# Mutating a nanobody against an archaeal AsnC/Lrp domain

The target is an archaeal transcription regulator AsnC/Lrp ligand binding domain-containing protein.

Target sequence: MVNAYSLVSTEPGETSKVYKKIGELKGVKSVEAVAGPYDLIARIEVDSLEKLTRTLFANIRGISGVTNTTTLIVIEIK

Starting nanobody, numbered sequentially rather than by an antibody scheme: QVQLVESGGGLVQAGDSLRLSCAASGLTFSTAVMGWFRQAPGREREFVASIYENRGYIYGTDSVKGRFAISRDNAKNTMYLQMNSLKPEDTAVYYCAALAPTGPGILTDYWGQGTQVTVSS

In silico complex, binder last:
Amino acid sequence: MVNAYSLVSTEPGETSKVYKKIGELKGVKSVEAVAGPYDLIARIEVDSLEKLTRTLFANIRGISGVTNTTTLIVIEIK
Amino acid sequence: QVQLVESGGGLVQAGDSLRLSCAASGLTFSTAVMGWFRQAPGREREFVASIYENRGYIYGTDSVKGRFAISRDNAKNTMYLQMNSLKPEDTAVYYCAALAPTGPGILTDYWGQGTQVTVSS
Repeated sequence: MVNAYSLVSTEPGETSKVYKKIGELKGVKSVEAVAGPYDLIARIEVDSLEKLTRTLFANIRGISGVTNTTTLIVIEIK
Repeated sequence: QVQLVESGGGLVQAGDSLRLSCAASGLTFSTAVMGWFRQAPGREREFVASIYENRGYIYGTDSVKGRFAISRDNAKNTMYLQMNSLKPEDTAVYYCAALAPTGPGILTDYWGQGTQVTVSS
């Protein structure tokens, strides 16, 4: 399994719509609205890197109101 | 710094073909997912196509899938969208997009400025 956090920026006034649409996507386990330089954080869990890139590129970036994402892939640390 | 520059747009007649190009710089092109989005006036932005390694994917109805093709030339750091049998509903601004590794475990979005495609009946 591949776990990642996508830091999502939205157009002004679009955050609530994007929040709802991202939360409906397969592979998205949670979405939170945050204060700071990003508007939403989405936790993604999929079974391959290829599926992660399709989720990010086709599904999340396809939502009108998403201006940019930066995605951090989860790594193990002891 | 990453730059994505589209070219090949314009005004054409229904039934014509166009090939859009996206020249990329400032990223490792062969490892990026490259693709196209489009946005027509008054419409939501929509995903059109992506290519990862040598595997292309076209989104949309069977009509769009039979008319559009995506390819890449890693030697030229350029991605292409071939659009055949164009229809007025294909009128939109077409955006080049990239999803690229920018550090260990980090994937970053990049967008071009867009190129207008207008298909008159």

All structures and outcomes here are computed predictions about the binding interface, not measurements.

## CDR3 along the target's strand

If the binder is given G105N, it will likely bind the target about as well as before. Gly105 in CDR3 makes a backbone-to-backbone hydrogen bond with target Ile73, which needs no particular side chain. Asn105 keeps it and also leans on target Ile73 and Ile75, to no evident benefit. Gly105 stays.

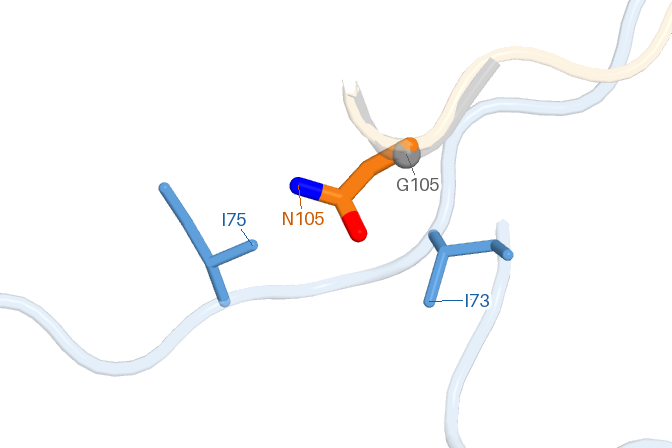
G105N beside target Ile73 and Ile75, with the old side chain gray, the new one orange and the target's residues blue. Each close-up shows one of several predicted models, with close polar atoms joined by dashes; the description keeps to bonds found in a majority of the models.

Our calculations indicate that the next mutation, I106T, strongly disfavors complex formation. Ile106 rests against target Leu72, a natural pairing of hydrophobic side chains. Threonine is smaller and more polar, so it may cover that leucine poorly, but the variant has no reliable pose to confirm this. Ile106 stays.

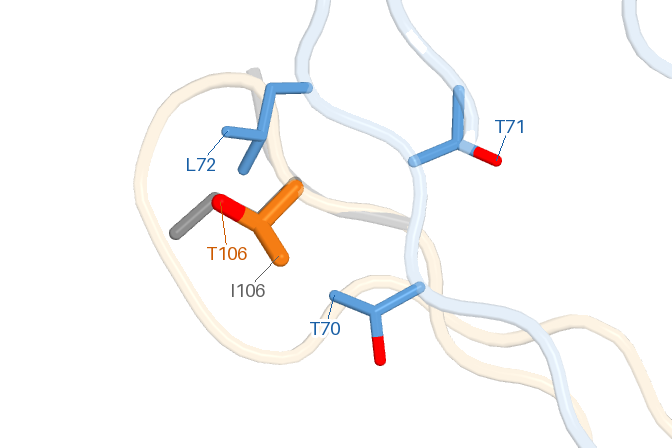
I106T with target Thr70, Thr71 and Leu72.

## CDR2 beside the helix

The two CDR2 mutations E53K and I58D are flagged for a predicted affinity gain. Binder position 53 has no steady target contact before or after. Ile58 has none either, while Asp58 just grazes target Arg54, and binder Arg45 gains a backbone hydrogen bond to target Ser64. A negative charge near an arginine plausibly helps, though neither mutation is tested alone. Both enter the best design so far.

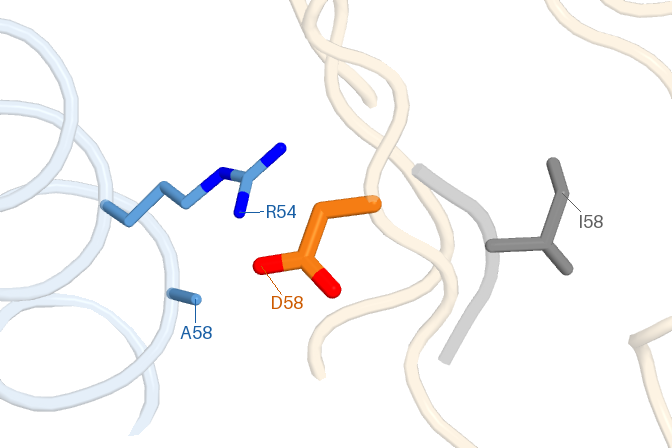
I58D near target Arg54 and Ala58, with the old binder laid onto the new pose.

## Around the target's Thr53, Phe57 and Arg61

In the modelled complex, the V33N and L107S variant binds far less favorably than the best design so far. Val33 in CDR1 touches target Thr53 and Phe57, whereas Asn33 reaches only Thr53. Ser107 keeps the backbone bond to target Thr71 but gives up leucine's contact with target Ile73. Binder Trp111 also loses its hydrogen bond to the backbone of target Thr67. Both mutations remove hydrophobic surface, so either could be responsible, and neither is kept.

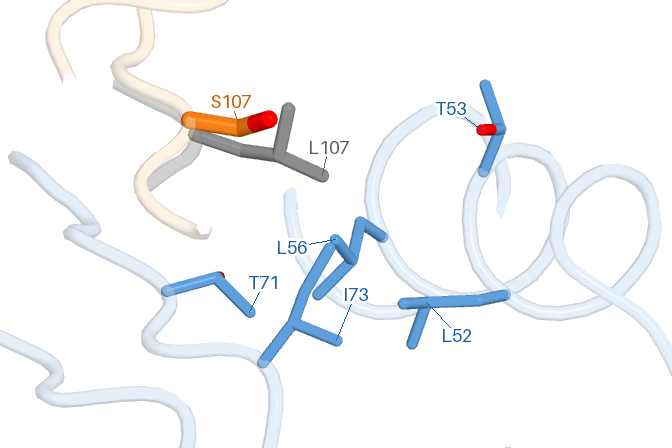
L107S among target Leu52, Thr53, Leu56, Thr71 and Ile73.

When it comes to A97G with D109N, both in CDR3, predicted binding gets much worse. Ala97 sits against target Phe57, which glycine hardly reaches. Asp109 forms a salt bridge with target Arg61, touches target Asn68, and hydrogen-bonds to both the backbone and side chain of target Thr69. Neutral Asn109 still bonds to Arg61 and Thr69, but the salt bridge and backbone bonds disappear. Either loss could matter, and both mutations are dropped.

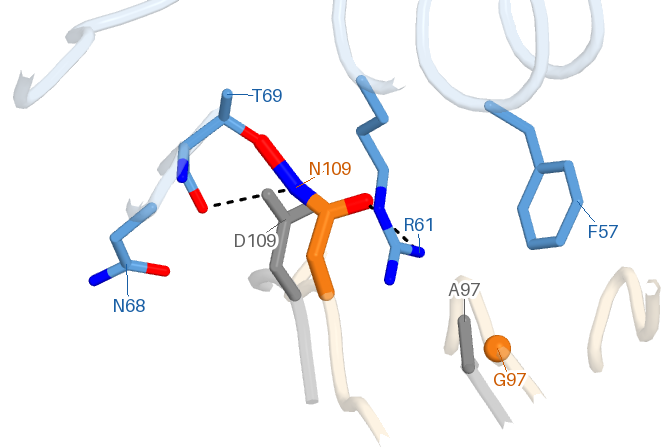
D109N and A97G with target Phe57, Arg61, Asn68 and Thr69.

The variant carrying A97S and A98I is predicted to underperform the best design so far. Ser97 stays on target Phe57 and adds a hydrogen bond to target Arg61, while Ile98 keeps alanine's backbone bond to that arginine. Binder Arg45 gains contact with target Gly62 and Ser64. However, binder Leu99, Tyr110 and Trp111 lose their links to target Thr53, Arg61 and Thr67, respectively. The larger side chains may unsettle their neighbors, and both alanines stay.

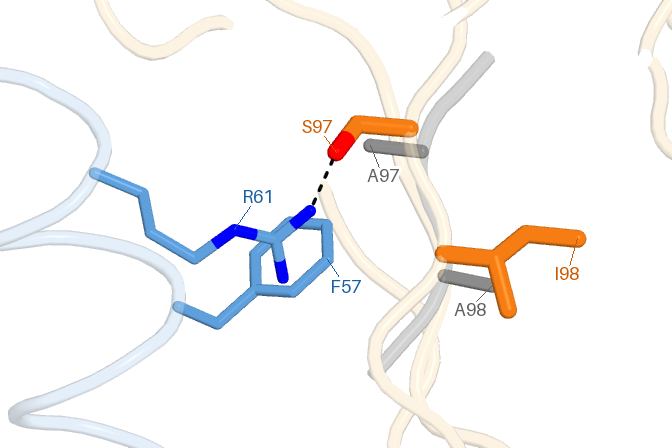
A97S and A98I beside target Phe57 and Arg61.

Given L99D and L107Y, the binder will likely bind much more weakly. Leu99 in CDR3 spans target Thr53, Leu56 and Phe57, but Asp99 retains only Phe57, and its charge probably suits this largely nonpolar patch badly. Tyr107 preserves leucine's contacts with target Thr71 and Ile73, yet the bond from binder Trp111 is lost again, so it may share the blame. Neither is kept.

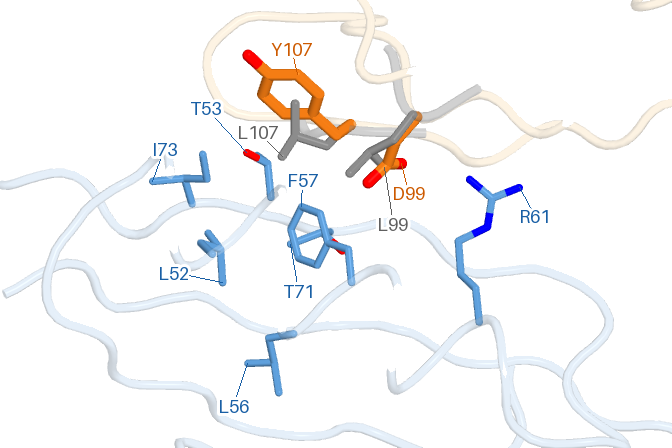
L107Y and L99D with target Thr53, Leu56, Phe57, Thr71 and Ile73.

## CDR3 near the target's Leu49, Leu72 and Ile73

The calculations indicate that P101W favors complex formation. Pro101 has no steady contact with the target. The broad ring of Trp101 reaches both target Leu49 in the helix and target Ile73 in the strand, although binder Leu107 no longer rests on Ile73. Covering these hydrophobic side chains probably explains the gain, which belongs to this mutation alone. Trp101 joins the best design so far.

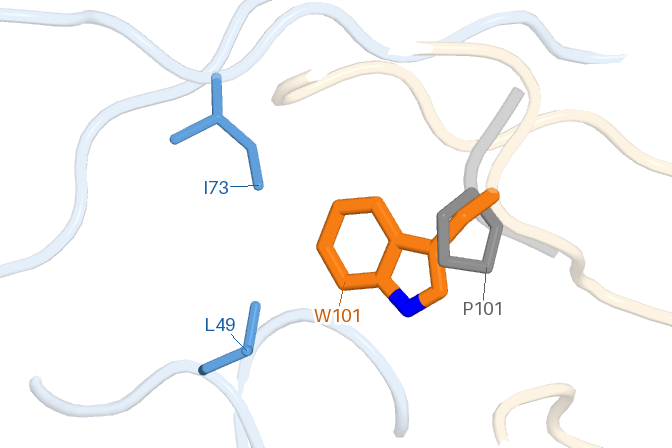
P101W with target Leu49 and Ile73.

I106P is flagged for a large predicted loss of affinity. Pro106 still meets target Leu72 and adds target Thr70, but binder Gly105 loses its backbone bond to target Ile73, and binder Trp101 leaves target Leu49. Proline restricts the backbone and probably distorts the loop. Together with I106T, this suggests the position needs both a hydrophobic side chain and a strand-like shape. Ile106 stays.

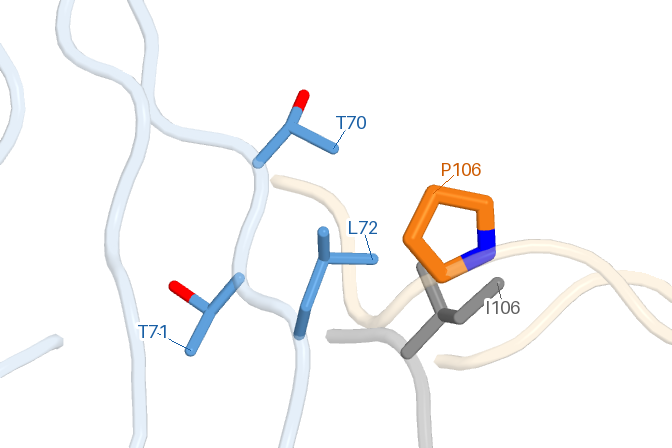
I106P with target Thr70, Thr71 and Leu72.

## Binder residues facing the helix

In the modelled complex, G35F with A98D binds far less favorably than the best design so far. Gly35 in CDR1 only brushes target Phe57. Bulky Phe35 meets target Ala58, while binder Val33 loses Phe57, which suggests crowding. Asp98 gives up alanine's backbone bond to target Arg61, and binder Arg45 loses its bond to target Ile63. Both mutations are dropped.

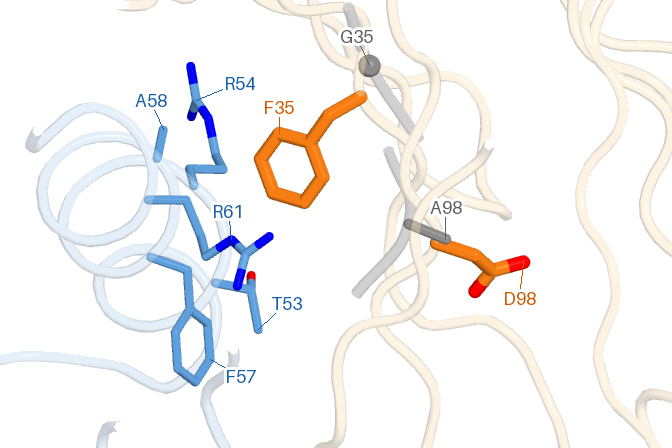
G35F and A98D near target Thr53, Phe57, Ala58 and Arg61.

With V33I and L107S, predicted binding gets much worse. Ile33 keeps valine's contacts with target Thr53 and Phe57, and Ser107 keeps the backbone bond to target Thr71. Yet binder Leu99 loses Thr53, and binder Trp111 loses target Thr67. Serine at 107 now appears in two poor variants, hinting that leucine supports the loop, though it is never replaced alone. Neither mutation is kept.

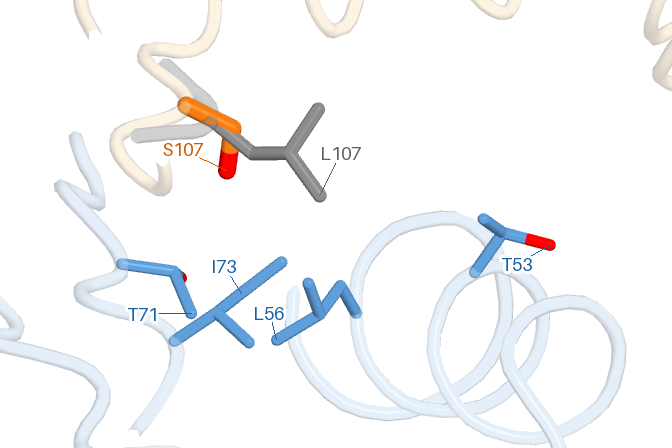
L107S among target Thr53, Leu56, Thr71 and Ile73.

The S50K and A98S variant's predicted binding parallels that of the best design so far. Lys50 in CDR2 keeps serine's contact with target Phe57 and extends to target Arg54, while Ser98 retains the backbone bond to target Arg61. Binder Tyr52 gains target Glu50, but binder Leu99 loses Phe57. These changes may cancel out, and the design stays as it is.

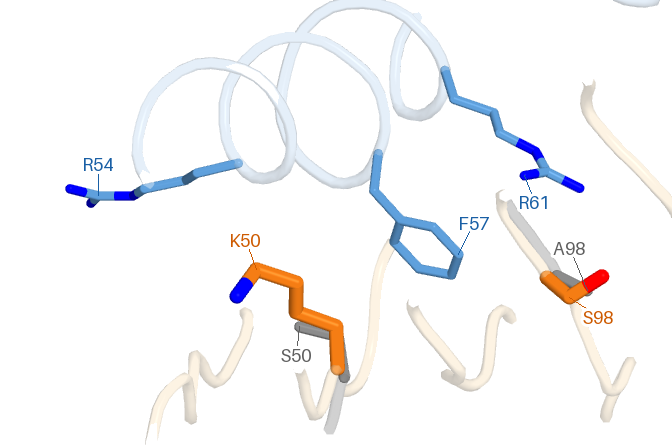
S50K and A98S with target Arg54, Phe57 and Arg61.

If the binder is given Y52F, it will likely bind no differently. Tyr52 in CDR2 lies against target Thr53 and Arg54, and Phe52 keeps only Arg54. The hydroxyl therefore seems to add little, and Tyr52 stays.

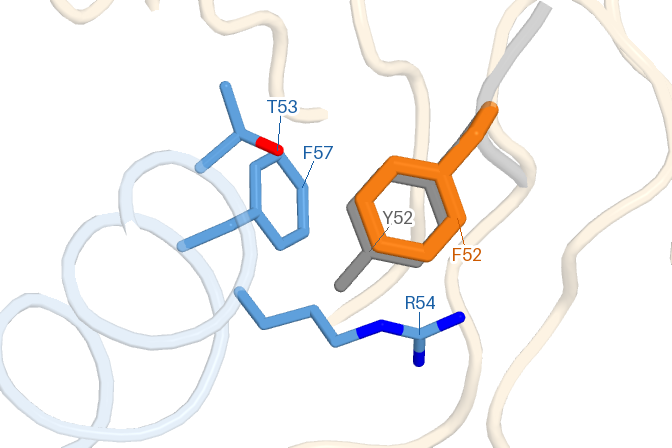
Y52F near target Thr53, Arg54 and Phe57.

## CDR2 and the CDR3 strand

The calculations indicate that D58I with G105L is about neutral toward complex formation. Asp58, which by now forms a salt bridge with target Arg54, reverts to an isoleucine with no steady contact. Meanwhile, binder Arg55 gains a salt bridge with target Glu50, and Leu105 keeps the backbone bond to target Ile73 while adding side-chain contact. These gains may offset the loss, or the Asp58 bridge may be worth little. Neither mutation is kept.

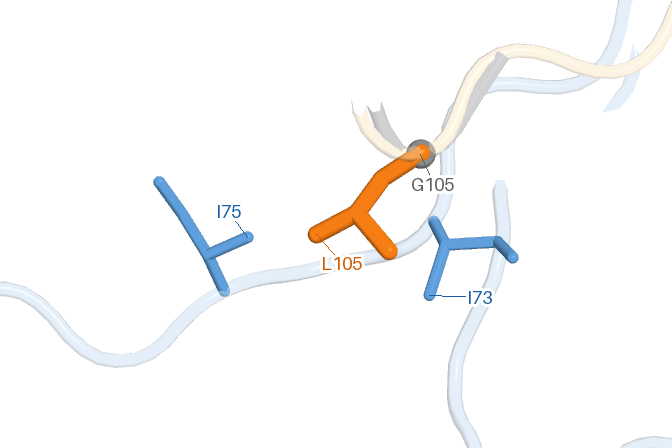
G105L beside target Ile73 and Ile75.

I106N with L107F is flagged for a large predicted affinity loss. Polar Asn106 only skims target Thr71 and Leu72, where isoleucine sat against Leu72. Phe107 holds the backbone bond to Thr71, but binder Leu99 and Trp111 again lose target Thr53 and Thr67. The result fits the earlier sensitivity at both positions, and both mutations are dropped.

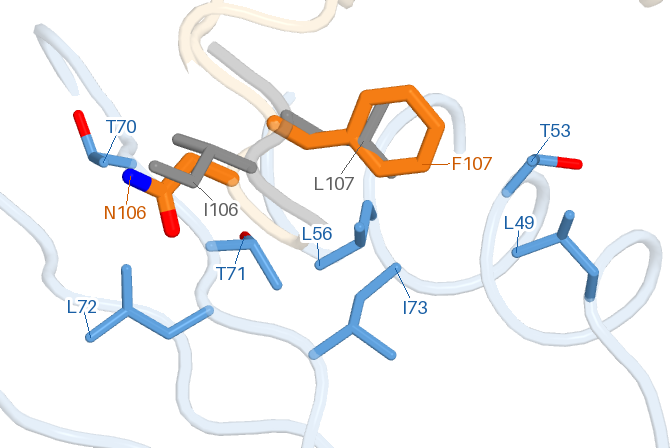
L107F and I106N with target Leu56, Thr71, Leu72 and Ile73.

## The surroundings of the target's Arg54 and Arg61

In the modelled complex, the K53E and Y110E variant binds more favorably than the best design so far. Binder position 53 returns to glutamate, still without steady contact. Glu110 in CDR3 makes the same backbone bond to target Arg61 as tyrosine did. The contacts do not explain the gain, although added negative charge may attract the target's arginines from a distance. Both mutations are carried forward.

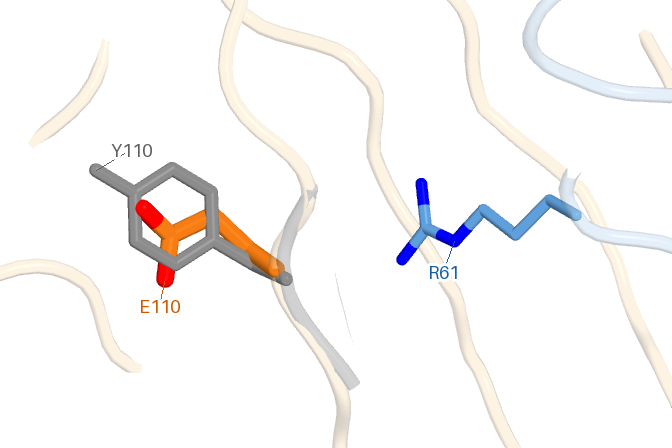
Y110E beside target Arg61.

For G35D with L99I, predicted binding gets much worse. Asp35 forms a salt bridge with target Arg61, and Ile99 trades leucine's contact with target Leu56 for Arg61. Binder Val33 loses target Thr53 and Phe57, and binder Phe37 also leaves Phe57, though binder Leu107 now reaches it. The new bridge apparently cannot make up for the disturbed packing, so neither mutation is kept.

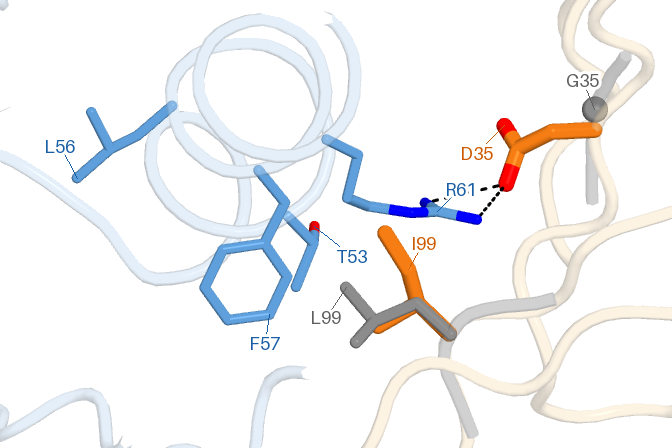
L99I and G35D with target Thr53, Leu56, Phe57 and Arg61.

The Y52I and D109H variant is predicted to fall far short of the best design so far. Ile52 hardly reaches target Arg54, on which tyrosine rested. His109 keeps hydrogen bonds to target Thr69 and adds one to the backbone of target Leu56, but loses the salt bridge with target Arg61. Both replacements of Asp109 thus lose this bridge and fare badly, though each has a companion mutation. Both mutations are dropped.

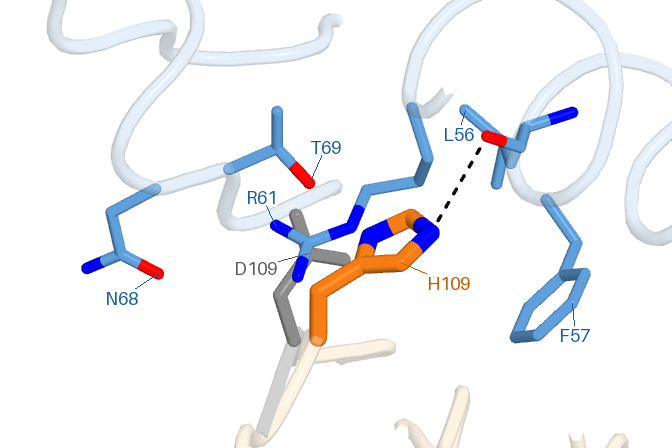
D109H with target Leu56, Phe57, Arg61, Asn68 and Thr69.

Given G56E, the binder will likely bind about as well as before. Gly56 in CDR2 only brushes target Arg54, while Glu56 lies against it and forms a salt bridge. Binder Asp58 already pairs with that arginine, so a second acid may add little. Gly56 stays.

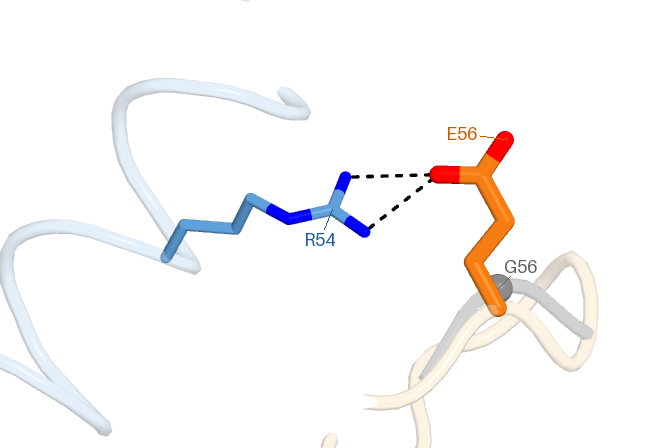
G56E beside target Arg54.

## What the target wants from a binder

The best design overall carries I58D, P101W and Y110E, and is predicted to bind far better than the starting nanobody, with a confidently modelled interface.

Final sequence: QVQLVESGGGLVQAGDSLRLSCAASGLTFSTAVMGWFRQAPGREREFVASIYENRGYDYGTDSVKGRFAISRDNAKNTMYLQMNSLKPEDTAVYYCAALAWTGPGILTDEWGQGTQVTVSS

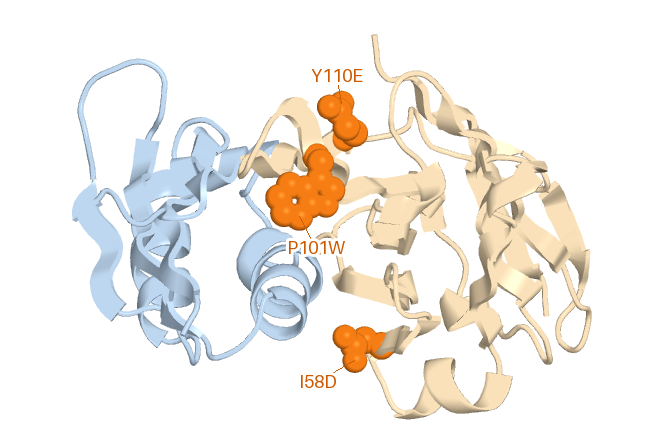
The whole final complex, with the target pale blue, the binder pale orange and the side chains that differ from the start as orange spheres.

The predictions favor a close, largely hydrophobic fit around target Phe57, supplied by binder Val33, Phe37, Phe47, Ala97 and Leu99. Binder positions 35, 97 and 98 seem best kept small. Along the target's strand, they favor backbone bonds from binder positions 105, 107 and 109, with isoleucine at 106 and leucine at 107. A large aromatic at 101, covering target Leu49 and Ile73, gives the only gain traced to a single mutation.

Target Arg61 appears to want aspartate at binder position 109, with backbone bonds from positions 98 and 110. Acids at 58 and 110 accompany predicted gains, though neither is isolated. Framework residues Arg45 and Trp111 add hydrogen bonds to the target's backbone, while binder positions 56 and 105 tolerate the side chains tried.

The predictions disfavor polar residues or proline at binder position 106. More tentatively, they argue against replacing Leu99, Leu107 or Asp109, and against any new contact that disrupts the packing around target Phe57.